A binder to the immunity protein Imm1 of Ruminococcus faced a chemically mixed site: strands bearing aromatic and methionine side chains, bordered by loops with hydroxyls, carboxylates and backbone amides. Burying nonpolar surface is generally favorable, whereas a polar group stripped of water needs a new partner. A ranked series of nanobody mutants explored this balance, each made from the best design so far and compared with it. All structures and effects on binding were computed, and none was checked by experiment.

The target sequence was: MYFDEICKCLIKVNTMLISYDKGDITITDTDEIITLILDLAEKGMNEIWISEDNTSYPALAVLVNGRYACLNYFGNDNGDMYMSRGKENVEVSFNPGGTEWVAPADAVLPINTAIDCIRQFCKNYKLPDCIEWQNGV

The starting nanobody was: EVQLVESGGGLVQAGGSLRLSCAASGFPFVTLLSGWYRQAPGKQRVVVASIRSLGFTHYANSVKGRFTISRDNAKNTVYLQMNSLKPEDTAVYYCARIYLDSGGWTQSWGQGTQVTVSS

Co-folded model of the target and the binder:
Amino acid sequence: MYFDEICKCLIKVNTMLISYDKGDITITDTDEIITLILDLAEKGMNEIWISEDNTSYPALAVLVNGRYACLNYFGNDNGDMYMSRGKENVEVSFNPGGTEWVAPADAVLPINTAIDCIRQFCKNYKLPDCIEWQNGV
Amino acid sequence: EVQLVESGGGLVQAGGSLRLSCAASGFPFVTLLSGWYRQAPGKQRVVVASIRSLGFTHYANSVKGRFTISRDNAKNTVYLQMNSLKPEDTAVYYCARIYLDSGGWTQSWGQGTQVTVSS
Repeated sequence: MYFDEICKCLIKVNTMLISYDKGDITITDTDEIITLILDLAEKGMNEIWISEDNTSYPALAVLVNGRYACLNYFGNDNGDMYMSRGKENVEVSFNPGGTEWVAPADAVLPINTAIDCIRQFCKNYKLPDCIEWQNGV
Repeated sequence: EVQLVESGGGLVQAGGSLRLSCAASGFPFVTLLSGWYRQAPGKQRVVVASIRSLGFTHYANSVKGRFTISRDNAKNTVYLQMNSLKPEDTAVYYCARIYLDSGGWTQSWGQGTQVTVSS
């Protein structure tokens, strides 16, 4: 065993917890998360939660339906909470908690814009800056 | 408007159990996140347990293994089963919900229910 192998063994792997209607899985490759989300969006209304493994916050709740998404960010347990602000100006249905909900027209994003935010969140677990956000309270 | 009503608090001996309930009423809504918080005298309110819309739960380290958050969506009620209670668990317990309505999302809090654990 030489130094490079020891350093490699000590490097912390970024492990993400993904929760969706089939259960909880862990993923280390952001591209796999993106593929899963796009596949779920193609099938219709779906809800996906992303957080760092073994943590509750911050978390990103991703609502998708076809080419649309709505993001909800929960930064801590003290109400640091935001909903996406988009420019699609369309009402789209999503299924948070398995129940149909029509998102405000100004909260809807194109799916590819949501993907950009998801990539940022997976890198640093902070509120993504690729879009504007609405403070929920 | 959604109203949250906690119940189930009281006085219990150390080692005992209590079950808190948080019933929601008002307009139909979709809950993204529910939580139990507690505030001991002279201290900040802190999270005890939370449950997400898809059922993922999280617990503060001080209660892990002793407390269980659960819900009954048909009754619009969230529960906190508290076992192996300790005097340190003495606090006012609050429930809170993040829910979605036609205007986006809102956070609501219950009135609080006192839990007192005697040694």

Numbering ran sequentially along each chain, without an antibody scheme, and every replacement was in the binder.

The first mutant carried R52S in CDR2. The arginine lay against target W49 and hydrogen-bonded to target S51 and the backbone of S56. Predicted affinity was much lower, and the starting design was kept. The serine could not be placed reliably, so its contacts were unknown, but it was probably too short to reach the arginine's partners.

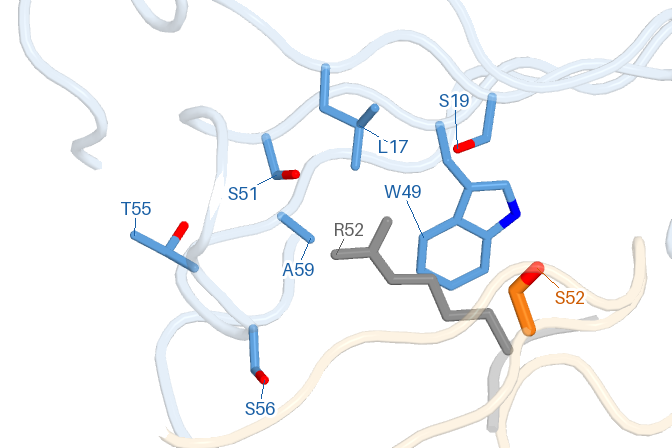
R52S near target W49, S51 and S56, with the old side chain in gray, the new one in orange and target residues in blue. These views use one predicted model apiece and draw its polar contacts as dashes; some don't hold up in repeat predictions, and the text doesn't count them.

In CDR3, W105L replaced a tryptophan that rested on target M81, M83, G136 and V137. The predicted gain was large, and this mutant became the best design so far. Leucine contacted target N72, F74, M81, Y82 and G136, while its backbone hydrogen-bonded to that of V137. The smaller, branched side chain apparently settled closer to the strands and let the main chains pair.

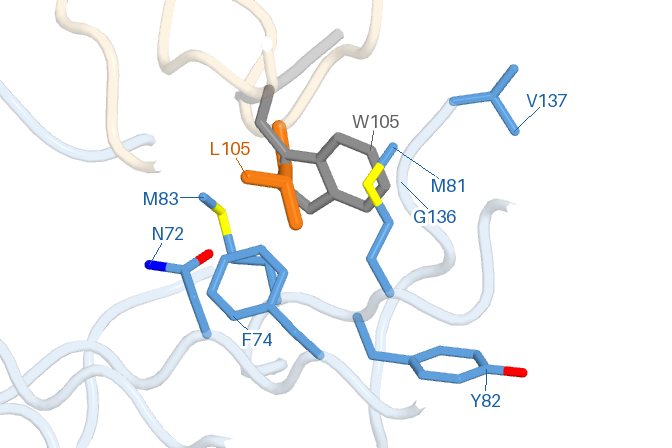
W105L among target N72, F74, M81, Y82, M83, G136 and V137.

R52N put an amide in place of the arginine that spanned target W49, S51 and S56. The predicted effect was negative, so arginine stayed. Asparagine still touched W49, and binder L54 picked up target S19, but the hydrogen bonds to S51 and S56 were gone. Polarity without reach seemed insufficient.

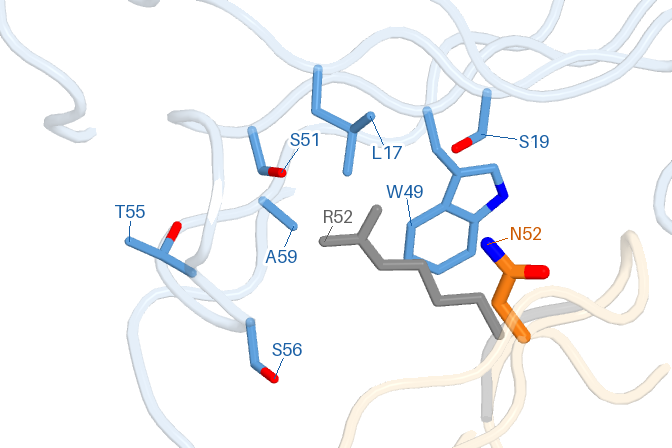
R52N beside target W49, S51 and S56.

The replacement L105Y altered the leucine seated against target N72, F74, M81, Y82 and G136. This mutant was expected to be a much weaker binder and was set aside. Tyrosine touched target M81, Y82 and M83 and hydrogen-bonded to the M81 and Y82 backbones, but gave up N72, F74, G136 and the pairing with V137. Binder L32 also lost target N72. Like tryptophan, tyrosine appeared too bulky to sit where leucine did.

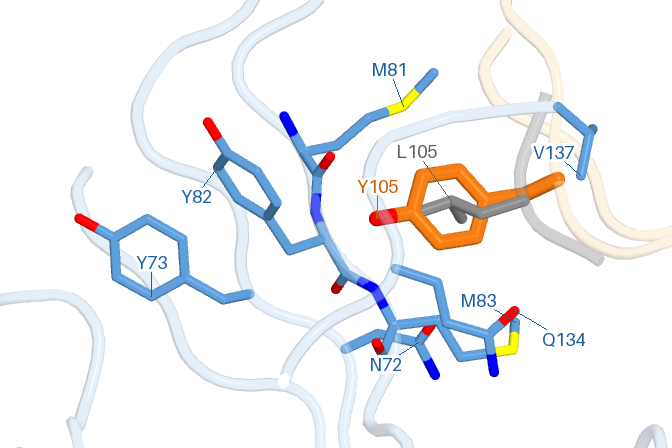
L105Y with target N72, M81, Y82, M83 and V137.

Elsewhere in CDR3, L100V shortened a side chain lying against target P96 and W101. Predicted affinity was about the same, and leucine was retained. Valine kept W101 but no longer reached P96, suggesting that this proline contact added little.

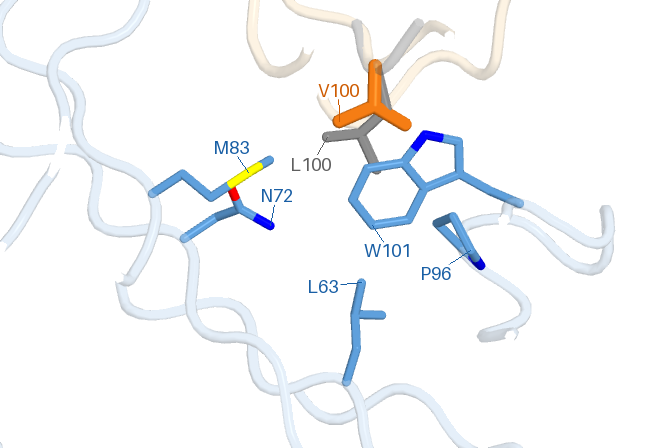
L100V near target P96 and W101.

H58L exchanged a CDR2 histidine that touched and hydrogen-bonded to target S56. The predicted effect was roughly neutral, and histidine stayed. Leucine lay along target N54, T55 and S56, while binder L33 gained target W49 and binder F56 gained target D24. The added packing may have offset the missing hydrogen bond.

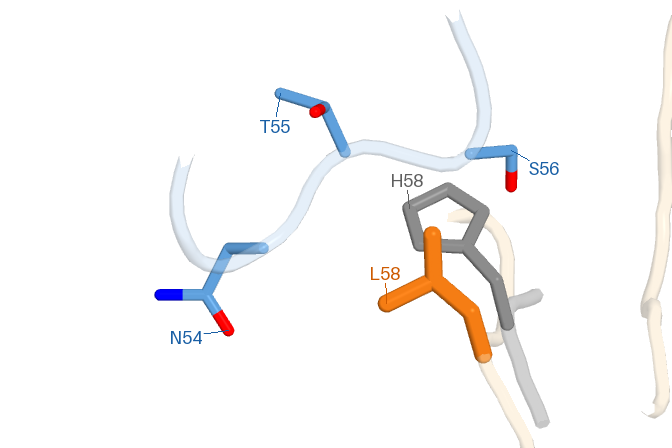
H58L alongside target N54, T55 and S56.

The double mutant L54N/G103L changed a CDR2 leucine in contact with target Y20, E47 and W49, and a CDR3 glycine that only grazed target P104. The result was a predicted loss, and neither replacement was kept. Asparagine held on to W49 alone, while the new leucine still just brushed P104. Reduced packing at position 54 was a plausible cause, but the two effects could not be separated.

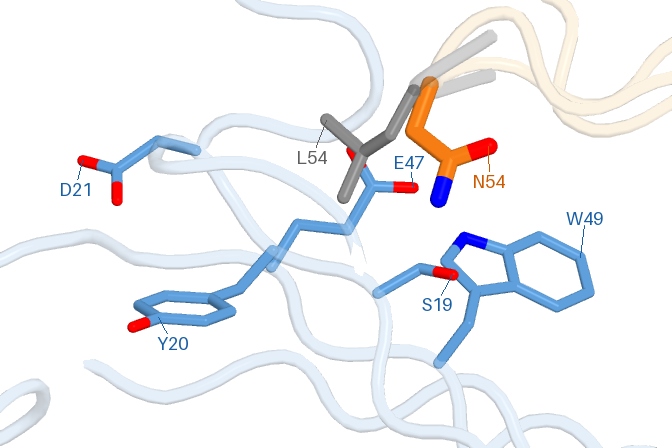
L54N with target Y20, E47 and W49.

T106R lengthened a CDR3 residue that leaned on V137, the last residue of the target chain. Predicted affinity was higher, and R106 joined L105 in the best design so far. Arginine also leaned on V137, and neighboring binder Q107 gained a main-chain hydrogen bond with that residue's backbone. The benefit may have come from better alignment of the loop with the end of the target.

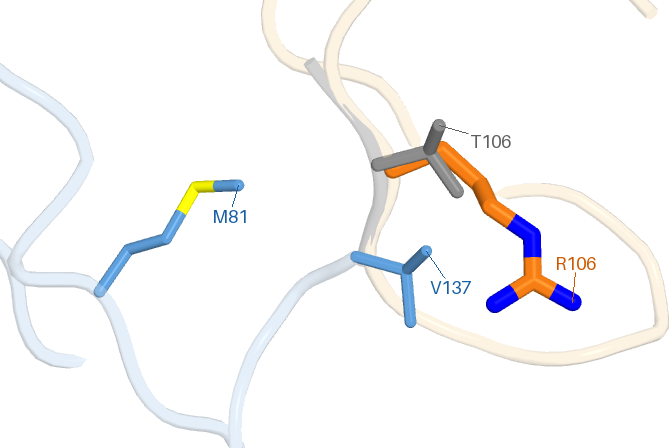
T106R next to target M81 and V137.

In CDR2, S53H replaced a serine that hydrogen-bonded to target E47 and W49. The predicted effect was strongly negative, so serine remained. Histidine touched target E47 and G97, bonding to E47 and the G97 backbone but not to W49. Meanwhile binder R52 lost its bond to target S51, and binder L32 and L54 parted from target N72 and E47, respectively. Making room for the ring probably displaced the surrounding interface.

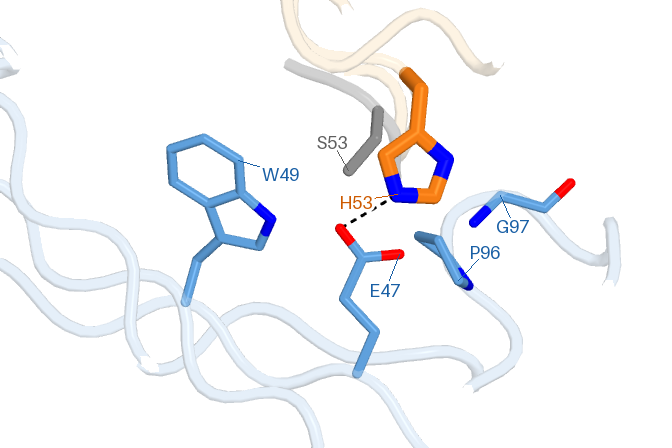
S53H among target E47, W49, P96 and G97.

L54T changed the leucine that by then covered target S19, Y20, E47 and W49. This mutant was expected to bind about equally well and was not carried forward. Threonine lost W49 but stayed against S19, Y20 and E47 and hydrogen-bonded to S19. The position thus seemed to tolerate a polar residue that preserved most of the packing.

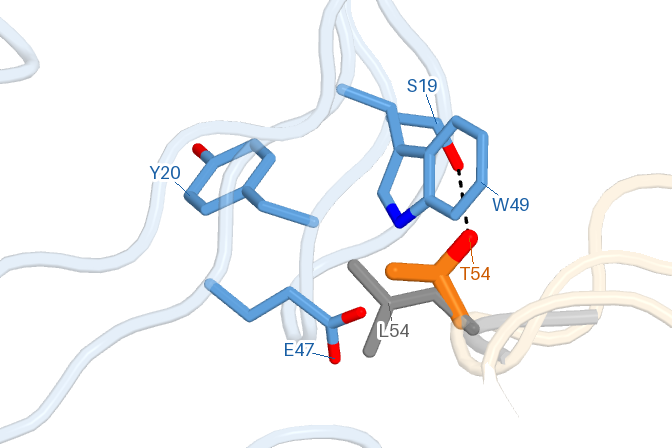
L54T beside target S19, Y20, E47 and W49.

Q107L replaced the CDR3 glutamine that touched target M81 and paired through its backbone with target V137. There was no clear predicted gain or loss, and glutamine was kept. Leucine maintained the M81 contact without the backbone bond. That bond therefore looked dispensable, which cast doubt on it as the whole explanation for T106R.

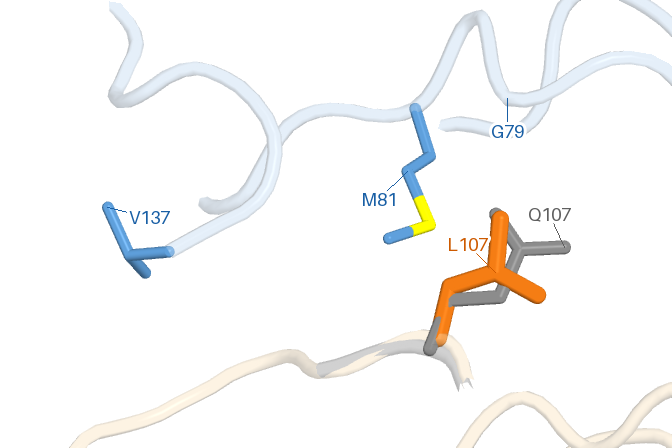
Q107L near target G79, M81 and V137.

In CDR1, V30T swapped a methyl group for a hydroxyl on a residue adjoining target P96 and T99. Predicted affinity hardly moved, leaving valine in place. Threonine contacted only P96, and its similar shape presumably served about as well.

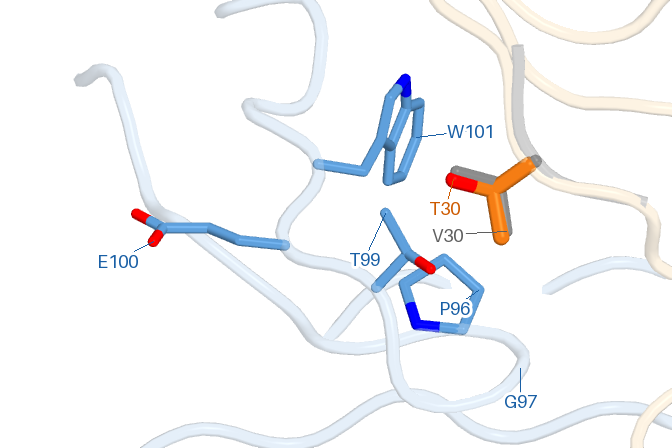
V30T with target P96 and T99.

R52E reversed the charge of the arginine that lay on target W49 and bonded to S51 and the S56 backbone. The mutant was expected to be a weaker binder and was dropped. Glutamate kept only the W49 contact; binder H58 lost target T55, although binder F56 gained target D24. Since neutral replacements had also given predicted losses, the absence of a long hydrogen-bond donor was a likelier common cause than charge repulsion.

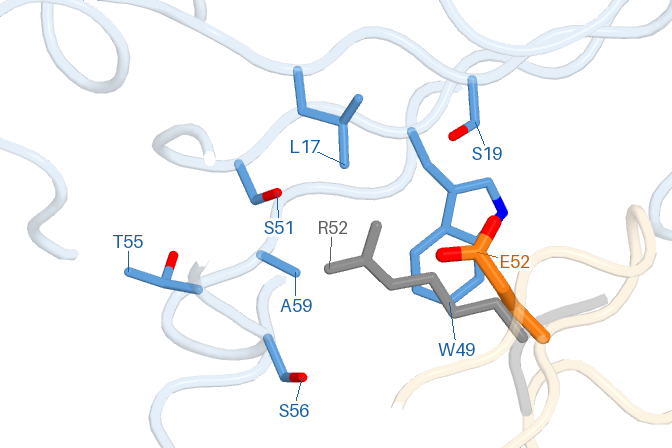
R52E near target W49, S51, T55 and S56.

G104W put an indole on a CDR3 glycine that made only glancing contact with target M83, W101 and P104. A large predicted loss followed, and glycine was retained. Tryptophan found no stable partner, while binder L32, L54 and L105 lost target N72, W49 and G136, respectively. Its bulk, or the loss of glycine's backbone freedom, may have shifted the nanobody on the site.

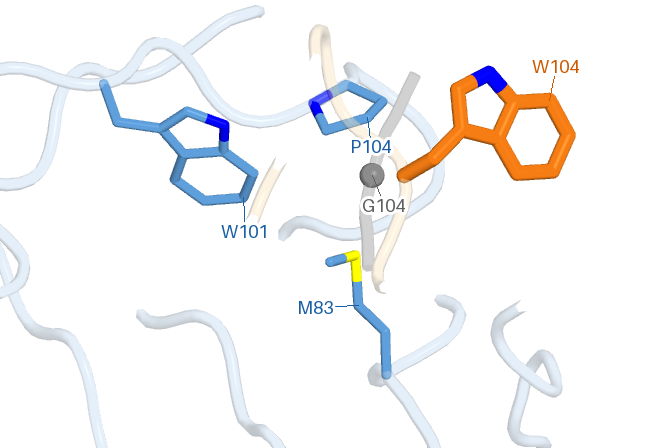
G104W with target M83, W101 and P104.

F56T/I98A reduced both a CDR2 phenylalanine resting on target L17 and a CDR3 isoleucine touching target F74 and M81. The predicted effect was positive, and both replacements were kept. Threonine left L17, lay against target D24 and hydrogen-bonded to S19 and D24, while alanine preserved the isoleucine's partners. Binder L33 gained contact with target F74, binder S50 bonded to target S56, and binder R52 bonded to the target T55 backbone, although binder Q107 lost its bond to target V137. Smaller side chains may have allowed a closer fit with better polar pairing, but neither replacement was tested alone.

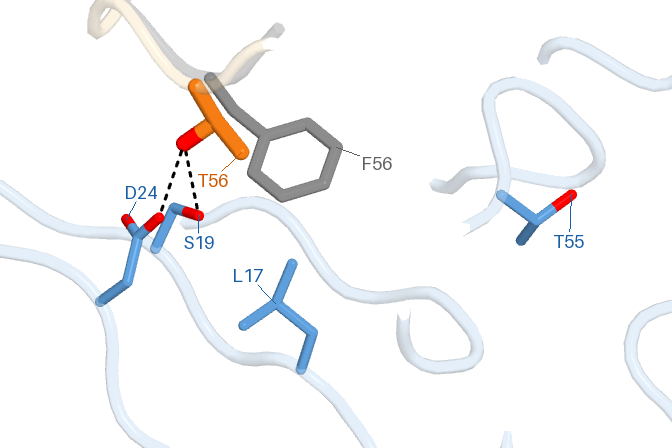
F56T among target L17, S19, D24 and T55.

The best design overall was F56T/I98A/W105L/T106R. Its predicted affinity was much higher than that of the starting nanobody, and its interface was modeled with confidence.

Its sequence was: EVQLVESGGGLVQAGGSLRLSCAASGFPFVTLLSGWYRQAPGKQRVVVASIRSLGTTHYANSVKGRFTISRDNAKNTVYLQMNSLKPEDTAVYYCARAYLDSGGLRQSWGQGTQVTVSS

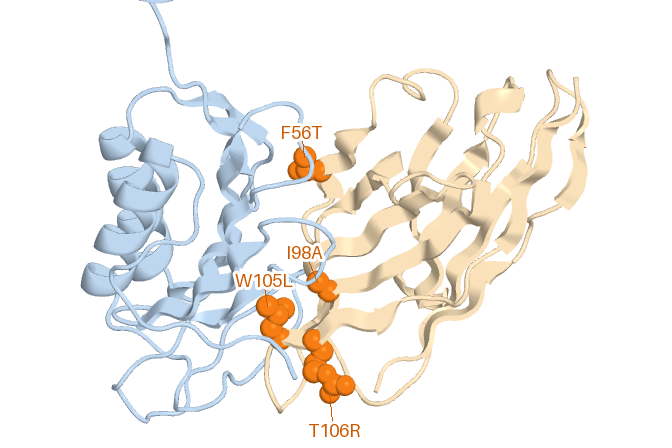
The whole final complex, with Imm1 in pale blue, the nanobody in pale orange and the side chains that differed from the start as orange spheres.

Taken together, the predictions favored a binder with a polar anchor in CDR2 and a compact hydrophobic one in CDR3. In CDR2, they favored arginine at 52, lying on target W49 and reaching S51 and the nearby loop backbone, and a small serine at 53, bonding to target E47 and W49. In CDR3, they favored leucine at 105 against target F74, M81 and Y82, with its backbone paired to V137, flanked by glycine at 104 and arginine at 106. Threonine at 56 and alanine at 98 were favored as a pair.

Binder positions 30, 54, 58, 100 and 107 tolerated the single replacements tried. The predictions disfavored shorter side chains at 52, the L54N/G103L combination, and aromatic rings at 53, 104 or 105, where any new contacts came at the expense of others across the site.